User: The target is a bacterial NIPSNAP domain-containing protein: MIIERLTFHVKYGQGDALLGVIREFSKKFASELTGSNNGFRVCTDQTGPMFTVTWDTEFPNLKTWADFEEKSQSVFAREDWQAWFAKMQPLVERGERQLLSVVDM

The starting nanobody, numbered sequentially rather than by an antibody scheme, is: QVQLQESGGGLVQAGGSLRLSCAASGNLFNVLLMGWYRQAPGKEREFVAGILWRGITVYADSVKGRFTISRDNAKNTVYLQMNSLKPEDTAVYYCAVDRDNPDNPFYSYYYWGQGTQVTVSS

The predicted pose of the binder on its target:
């Protein structure tokens, strides 16, 4: 199991706005990009640096992740996605991406 | 900002071998993946093989055991050694680079080469 973790360092005071934009994404695009059975989770940091949001997406393996990355490119070119991204981008100051392997315990 | 130049494609008989090369130039900071995709006529483009910045390799099931991806960091070049080629491997092979976007992690920088034709005759 692979987790793609996106970490958003959100601009001061914009945390709720970003969560609203992410909820819009979930309704409009998430099943199209990740399939309805791909698990994803959005969390806010309760104790660390303020205005940090994480977005985790689960993939069965790295090949499935690589296929997802390629297929996403055509979705990113669409006007409806670009309109959505234009709402999200200005709320974020910077971010990181990690690929995490789940250790079977 | 990243330029990719593929080479090594061509015509080969079934059971033969080819080695593809992809030379990368430009801004290669924070490259997460360098890899190969292929597209046969009338088919969707599919992942073939990739190498992560830490050296971990990933293969499509259809090519495991026959294809090997490797990287020469000094030359910023990735290679695809294709052995035991089959007519089903006939496709245009595209080199790809996935580079992180530090300004917003939701949208990575994804770059493609122009493609190189591989034709496997029976």

All structures and binding effects here are computed, not measured.

Tell me whether D100E with F106L affects how the nanobody binds the target.

Reply: It seems to: predicted binding weakens. In the starting binder's CDR3 loop, D100 forms a salt bridge with target R97, and F106 sits in a largely aromatic target pocket that includes F8, W55 and W84. The variant cannot be placed reliably, so its contacts offer no explanation. The starting design remains the current lead.

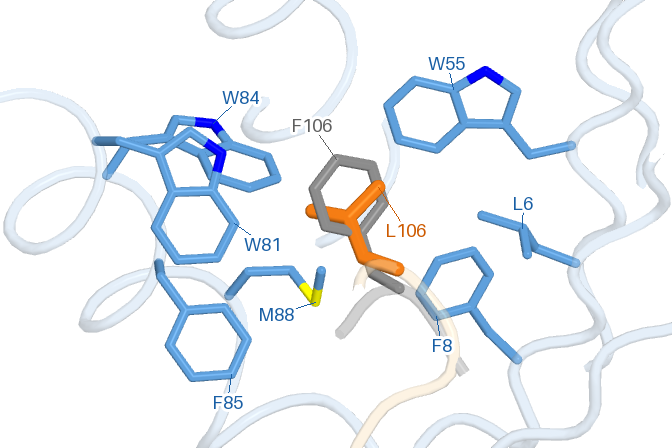
F106L beside target F8, W55 and W84, with the old side chain gray, the new one orange and target residues blue. Only one of the repeated predictions is pictured each time, with dashes for its possible hydrogen bonds; only those that persist from model to model count as bonds in the text.

User: Would a design with R99H and P105F outcompete the current lead?

Reply: No, it is predicted to lose heavily. In CDR3, R99 only grazes target R97, while P105 nestles against L6, F8, G95 and E96. No dependable pose emerges for the variant. A compact, rigid proline may suit that spot better than a bulky phenylalanine.

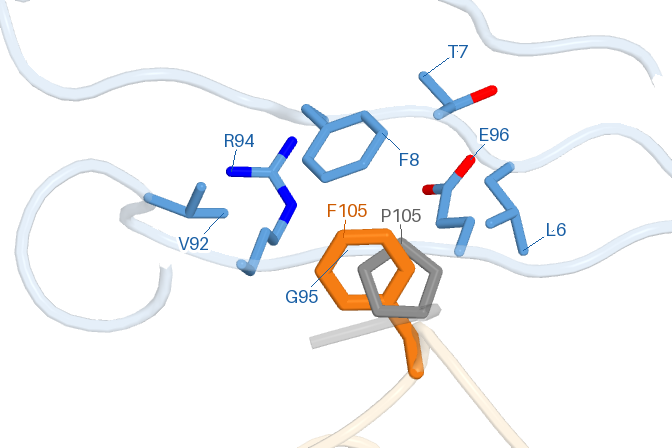
P105F among target L6, F8, G95 and E96.

User: Is a design with V58I and Y110F expected to keep, gain or lose binding?

Reply: It is expected to gain binding, and becomes the current lead. I58 in CDR2 meets target L62 and K63 as valine does, with one more carbon to bury. F110 in CDR3 drops the hydroxyl, keeps target Q73 and adds E69. Binder L32, F47 and D61 also pick up contacts. Either substitution could be responsible.

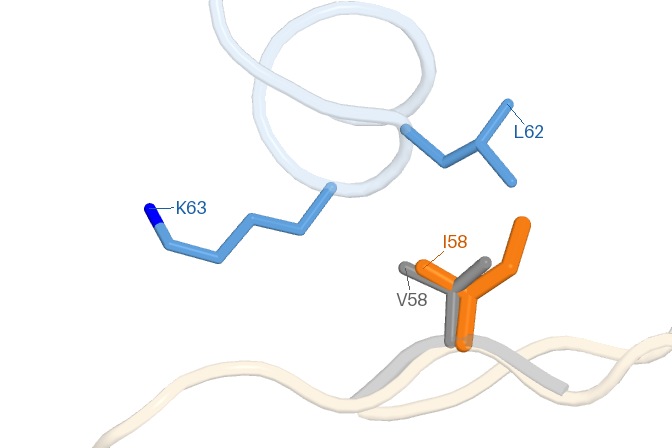
V58I next to target L62 and K63.

User: Is it true that F106L with Y107R would leave binding unaffected?

Reply: No, modelled binding rises, and both carry forward. In the target pocket, L106 gives up F25 but gains L6 and F85. R107 lies against target F76, W81 and F85, as the tyrosine does. Arginine's positive charge may suit those aromatic rings, though its share of the gain is unknown.

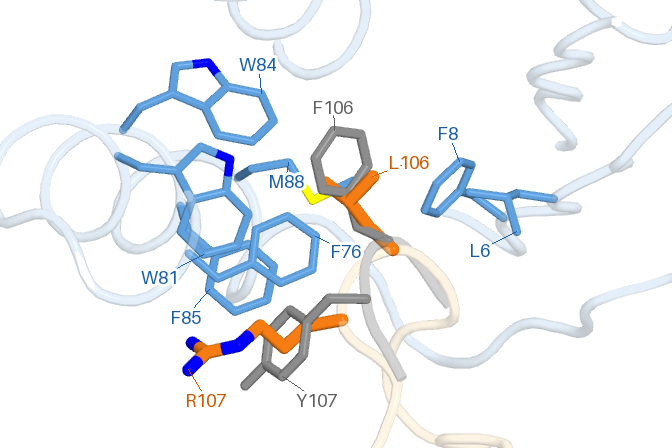
F106L and Y107R with target F8, F76, W81, W84 and F85.

User: Sort L106V with F110Y into one of three bins: stronger binder, weaker binder or no change.

Reply: Weaker binder, by prediction, so neither is kept. The shorter V106 no longer reaches target W81. Y110 touches target E69 and Q73, while framework R45 and F47 lose their hold on target E70 and D67. The cost could lie in the smaller side chain, the restored hydroxyl or both.

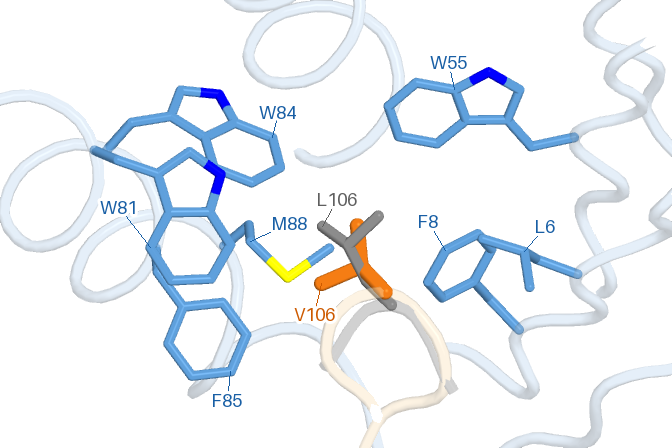
L106V among target F8, W55, W81 and W84.

User: Does D98L with L106V affect binding?

Reply: It doesn't appear to in the predictions, and the current lead stands. D98 in CDR3 pairs with target R97 but sits near the negative E69. Leucine removes both attraction and repulsion and rests on target W65 and E69, so the effects may offset one another. V106 loses target L6 and W81.

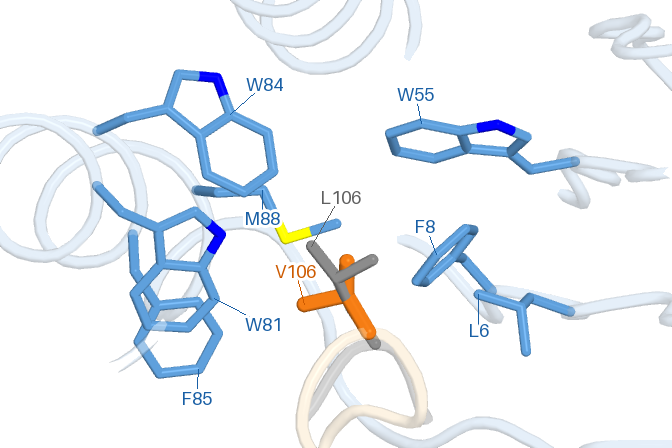
L106V with target L6, F8, W81 and M88.

User: Would W53R with L106V outcompete the current lead?

Reply: Yes, the predictions suggest it would, and both substitutions are adopted. The contacts don't explain why. Position 53 in CDR2 has no lasting contact with the target as either residue, and V106 again loses target L6 and W81 while keeping F8, W55, W84, F85 and M88.

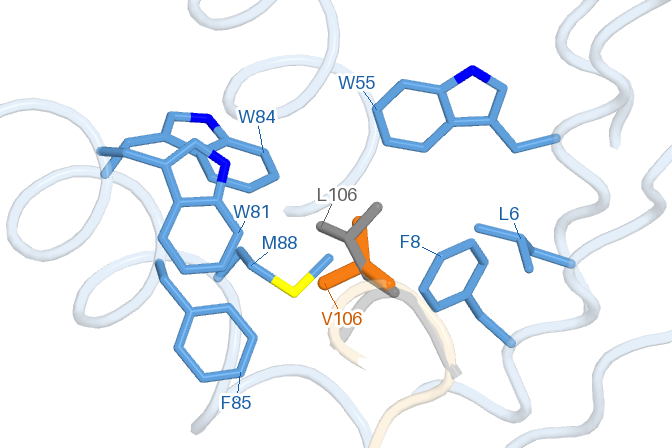
L106V beside target F8, W55, W84, F85 and M88.

User: Should I expect I56L with D100N to keep, gain or lose binding?

Reply: Expect it to lose binding, leaving the current lead in place. Position 56 in CDR2 only brushes target L62 either way. N100 turns the salt bridge with target R97 into a hydrogen bond, so the missing charge is the likelier cause.

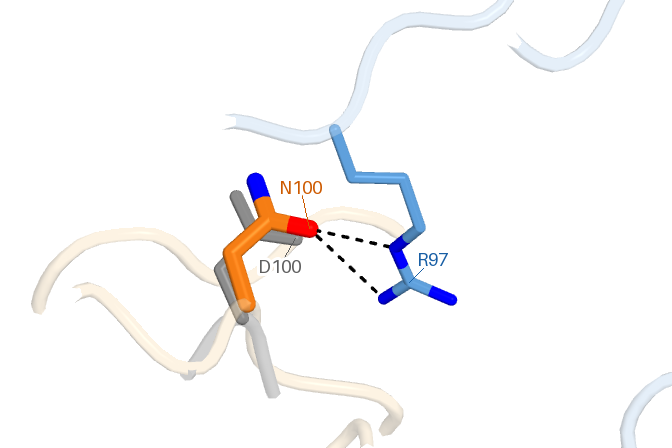
D100N facing target R97.

User: Is it true that P102H with P105M would leave binding unaffected?

Reply: No, predicted binding drops sharply, and both are discarded. The backbone of binder P102 hydrogen bonds to that of target G95, which H102 scarcely reaches. M105 keeps target F8 and G95 but trades L6 and E96 for M88. The prolines may hold CDR3 in a shape that fits this strand.

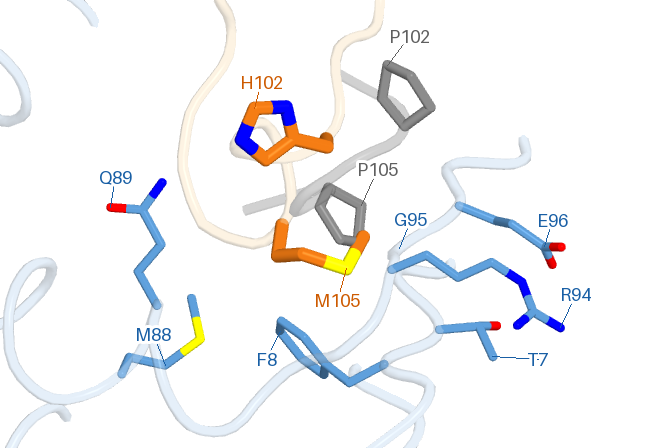
P105M and P102H near target F8, M88, G95 and E96.

User: Where does I58P with Y59I fall: stronger, weaker or no change?

Reply: No change is predicted, so the current lead stays. P58 keeps target L62 and lets go of K63, but binder D61 now contacts that lysine, perhaps compensating. Position 59 hardly meets the target with either side chain.

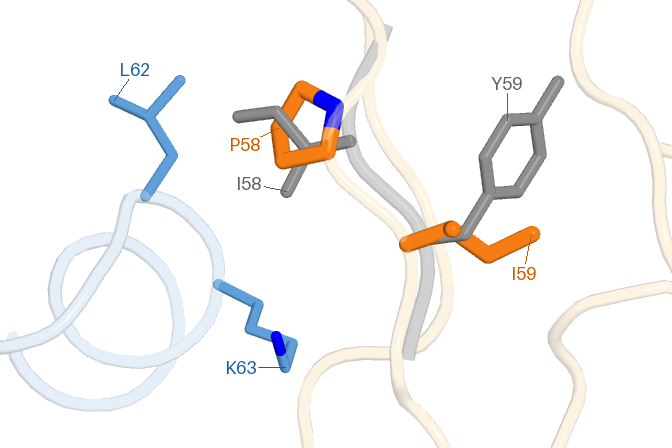
I58P and Y59I beside target L62 and K63.

User: Tell me whether D103S with V106I affects binding.

Reply: It doesn't appear to: computed binding is about level, and neither is kept. Binder position 103 only skims target V92 to G95, before and after. I106 touches the same pocket residues as valine, which suggests room for another carbon, although binder N104 and R107 lose target F85.

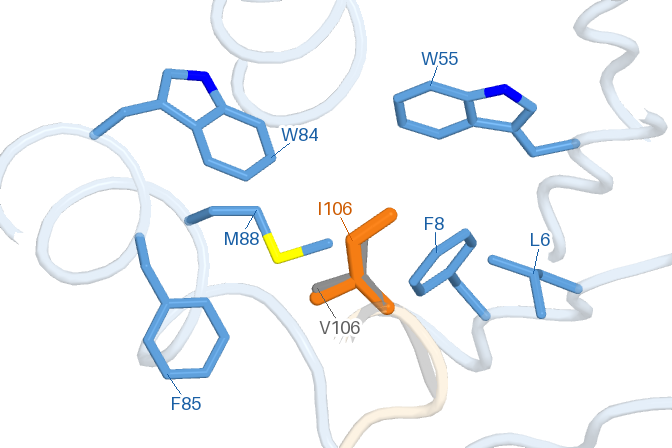
V106I among target F8, W55, W84, F85 and M88.

User: Would a design with L33W and N104M outcompete the current lead?

Reply: No, it is predicted to lose by a wide margin. W33 in CDR1 keeps target W65 and adds A66, while M104 in CDR3 extends from target F85 and M88 to F8, Q89 and V92. However, framework Y37 loses its hydrogen bond to the target A66 backbone, and binder R45 leaves target E70. The added bulk may disturb how the framework sits.

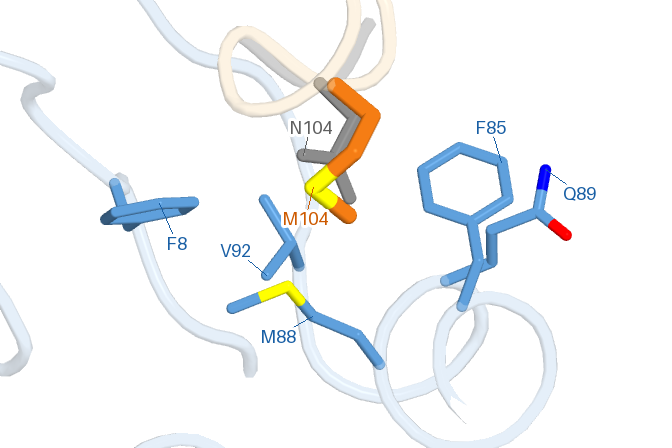
N104M with target F8, F85, M88, Q89 and V92.

User: Is D98R with D103G expected to keep, gain or lose binding?

Reply: It is expected to lose binding, so it is set aside. R98 forms salt bridges with target E4 and E69, but faces R97 with a like charge where aspartate pairs with it. Binder L32 and L33 also lose target L99 and W65, respectively. G103 stays peripheral, though glycine might loosen the loop.

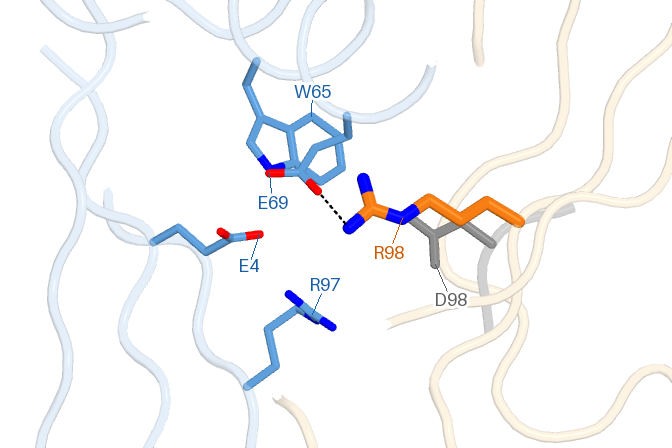
D98R among target E4, W65, E69 and R97.

User: Is it true that P102Q with F110I would leave binding unaffected?

Reply: No, modelled binding drops, and the current lead holds. Q102 preserves the backbone bond to target G95, and I110 keeps target E69 and Q73 while adding a backbone hydrogen bond to Q73. These contacts don't account for the decline; proline's rigidity or phenylalanine's flat ring may matter.

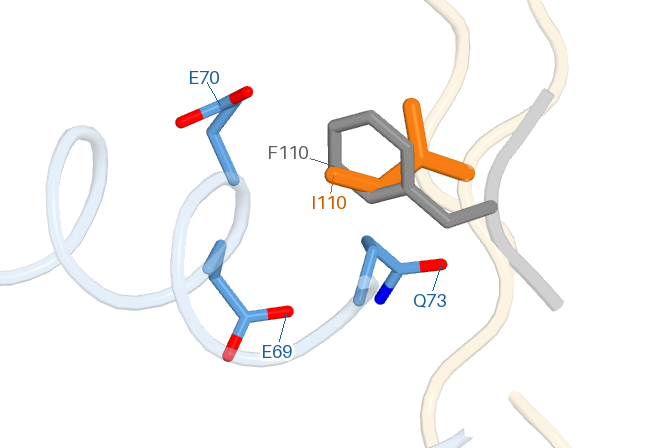
F110I beside target E69, E70 and Q73.

User: Sort D100L with F110Y: stronger binder, weaker binder or no change.

Reply: A much weaker binder in the predictions, so neither carries forward. L100 touches target R97 but cannot pair with its charge. Y110 loses target E69, and binder L32 loses target R97 and L99. Together with the D100N design, this suggests the salt bridge matters, though tyrosine may add to the cost.

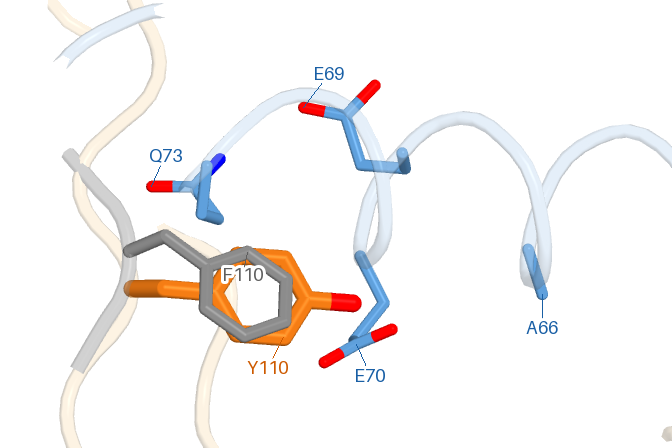
F110Y near target A66, E69, E70 and Q73.

User: Does Y59Q with N104T affect binding?

Reply: It seems to: predicted binding weakens greatly, and the current lead is retained. Position 59 remains at the fringe of target K63. T104 keeps target F85 but swaps M88 for Q89, and binder V106 loses target W55. A branched threonine may shift the turn that seats V106 in the pocket.

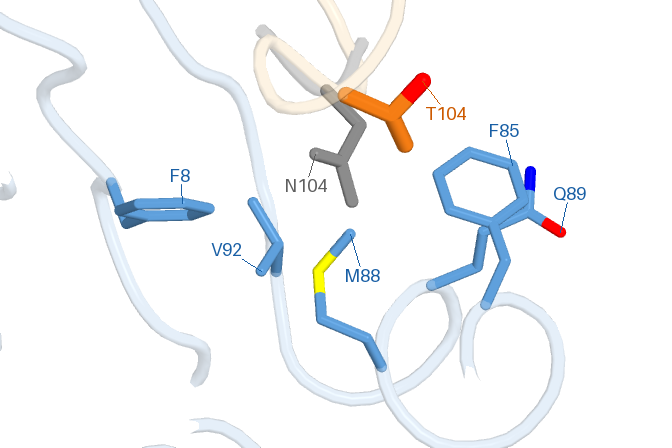
N104T with target F85, M88 and Q89.

User: Would R107E with F110Y outcompete the current lead?

Reply: No, it is predicted to fall far behind. In the current lead, R107 lies on target F76, W81 and F85, and F110 on E69 and Q73. The variant's placement is too uncertain to read. Glutamate plausibly suits electron-rich ring faces less well than arginine or tyrosine, but F110Y also appears in other losing designs.

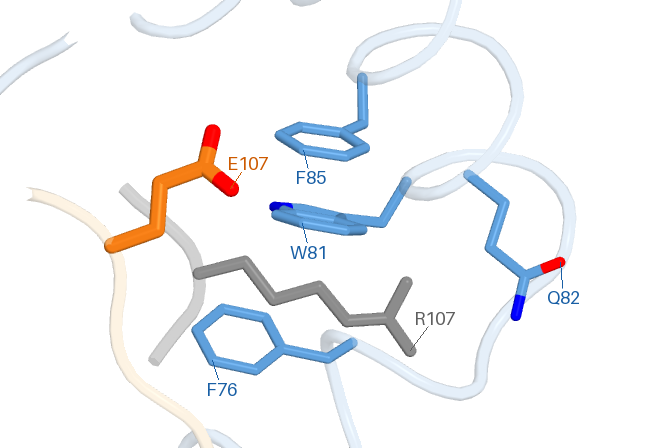
R107E, laid onto the earlier design's pose, beside target F76, W81, Q82 and F85.

User: Should N104G with V106L keep, gain or lose binding?

Reply: It is expected to lose a great deal, and is not adopted. The loop rearranges: G104 leaves target F85 and M88 for backbone bonds with E93 and G95, and binder P105 moves onto the vacated residues. L106 exits the pocket for target G95, E96 and R97. Since leucine fits the pocket in an earlier lead, glycine is the likelier trigger.

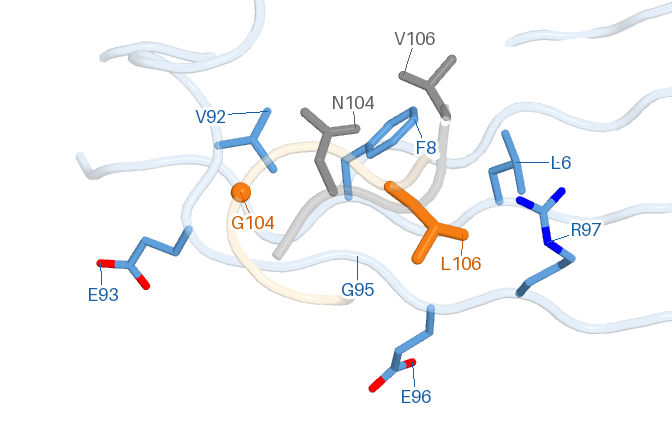
V106L and N104G near target E93, G95, E96 and R97.

User: Is it true that L52S with P102L would leave binding unaffected?

Reply: No, computed binding falls steeply, so both are dropped. L52 in CDR2 covers target L62, W65 and L99, whereas the small, polar serine makes no stable contact. L102 retains the backbone bond to target G95. Uncovering the hydrophobic patch probably hurts, and losing the proline may too.

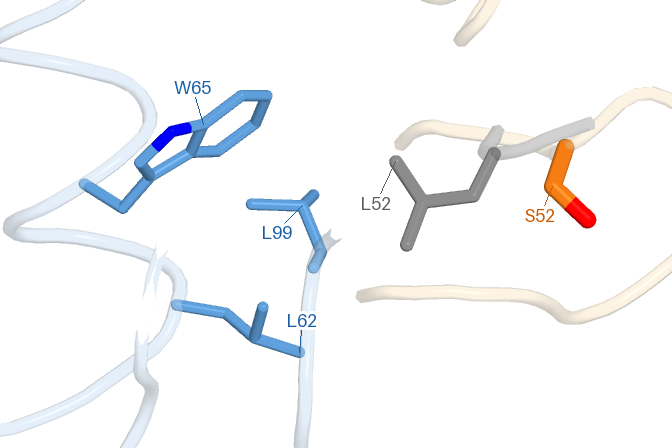
L52S beside target L62, W65 and L99.

User: Which design is best overall, and what does this target want from a binder?

Reply: The best carries W53R, V58I, F106V, Y107R and Y110F. It is predicted to bind far better than the starting design, with a confidently modelled interface. Its sequence is: QVQLQESGGGLVQAGGSLRLSCAASGNLFNVLLMGWYRQAPGKEREFVAGILRRGITIYADSVKGRFTISRDNAKNTVYLQMNSLKPEDTAVYYCAVDRDNPDNPVRSYFYWGQGTQVTVSS

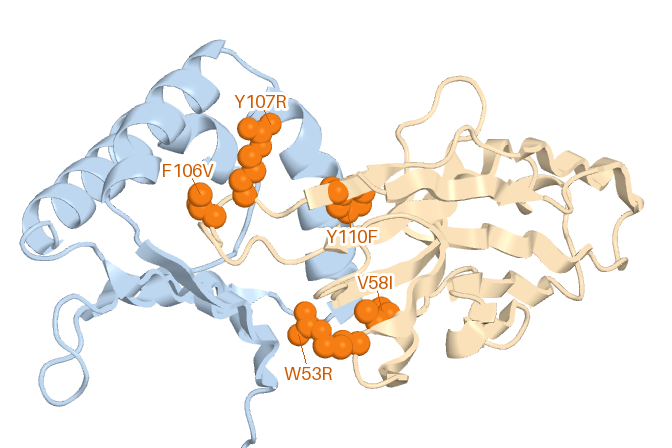
The whole final complex, with the target pale blue, the binder pale orange and side chains that differ from the start as orange spheres.

The substitutions come in pairs, so preferences at single positions are inferences. The predictions favor a CDR3 that puts a hydrophobic residue at 106 into the target pocket around F8, W55 and W84, where valine, leucine and isoleucine all fit. They favor P102, N104 and P105 to shape that loop, arginine at 107 against the target's aromatic rings, aspartate at 100 opposite target R97, and phenylalanine at 110 along target E69 and Q73.

Outside CDR3, they favor moderately sized hydrophobic residues, namely L32, L33, L52 and I58, around target L62, W65 and L99, with framework Y37, R45, F47 and W112 seated on the target helix. Binder positions 53, 59 and 103 make little contact and look more open to change.

Designs fare worse in the predictions when they replace the loop's prolines or N104, remove the charge at 100, reverse it at 98 or 107, or put serine at 52. Extra contacts from a larger side chain are no assurance of better predicted binding, especially when existing ones are lost.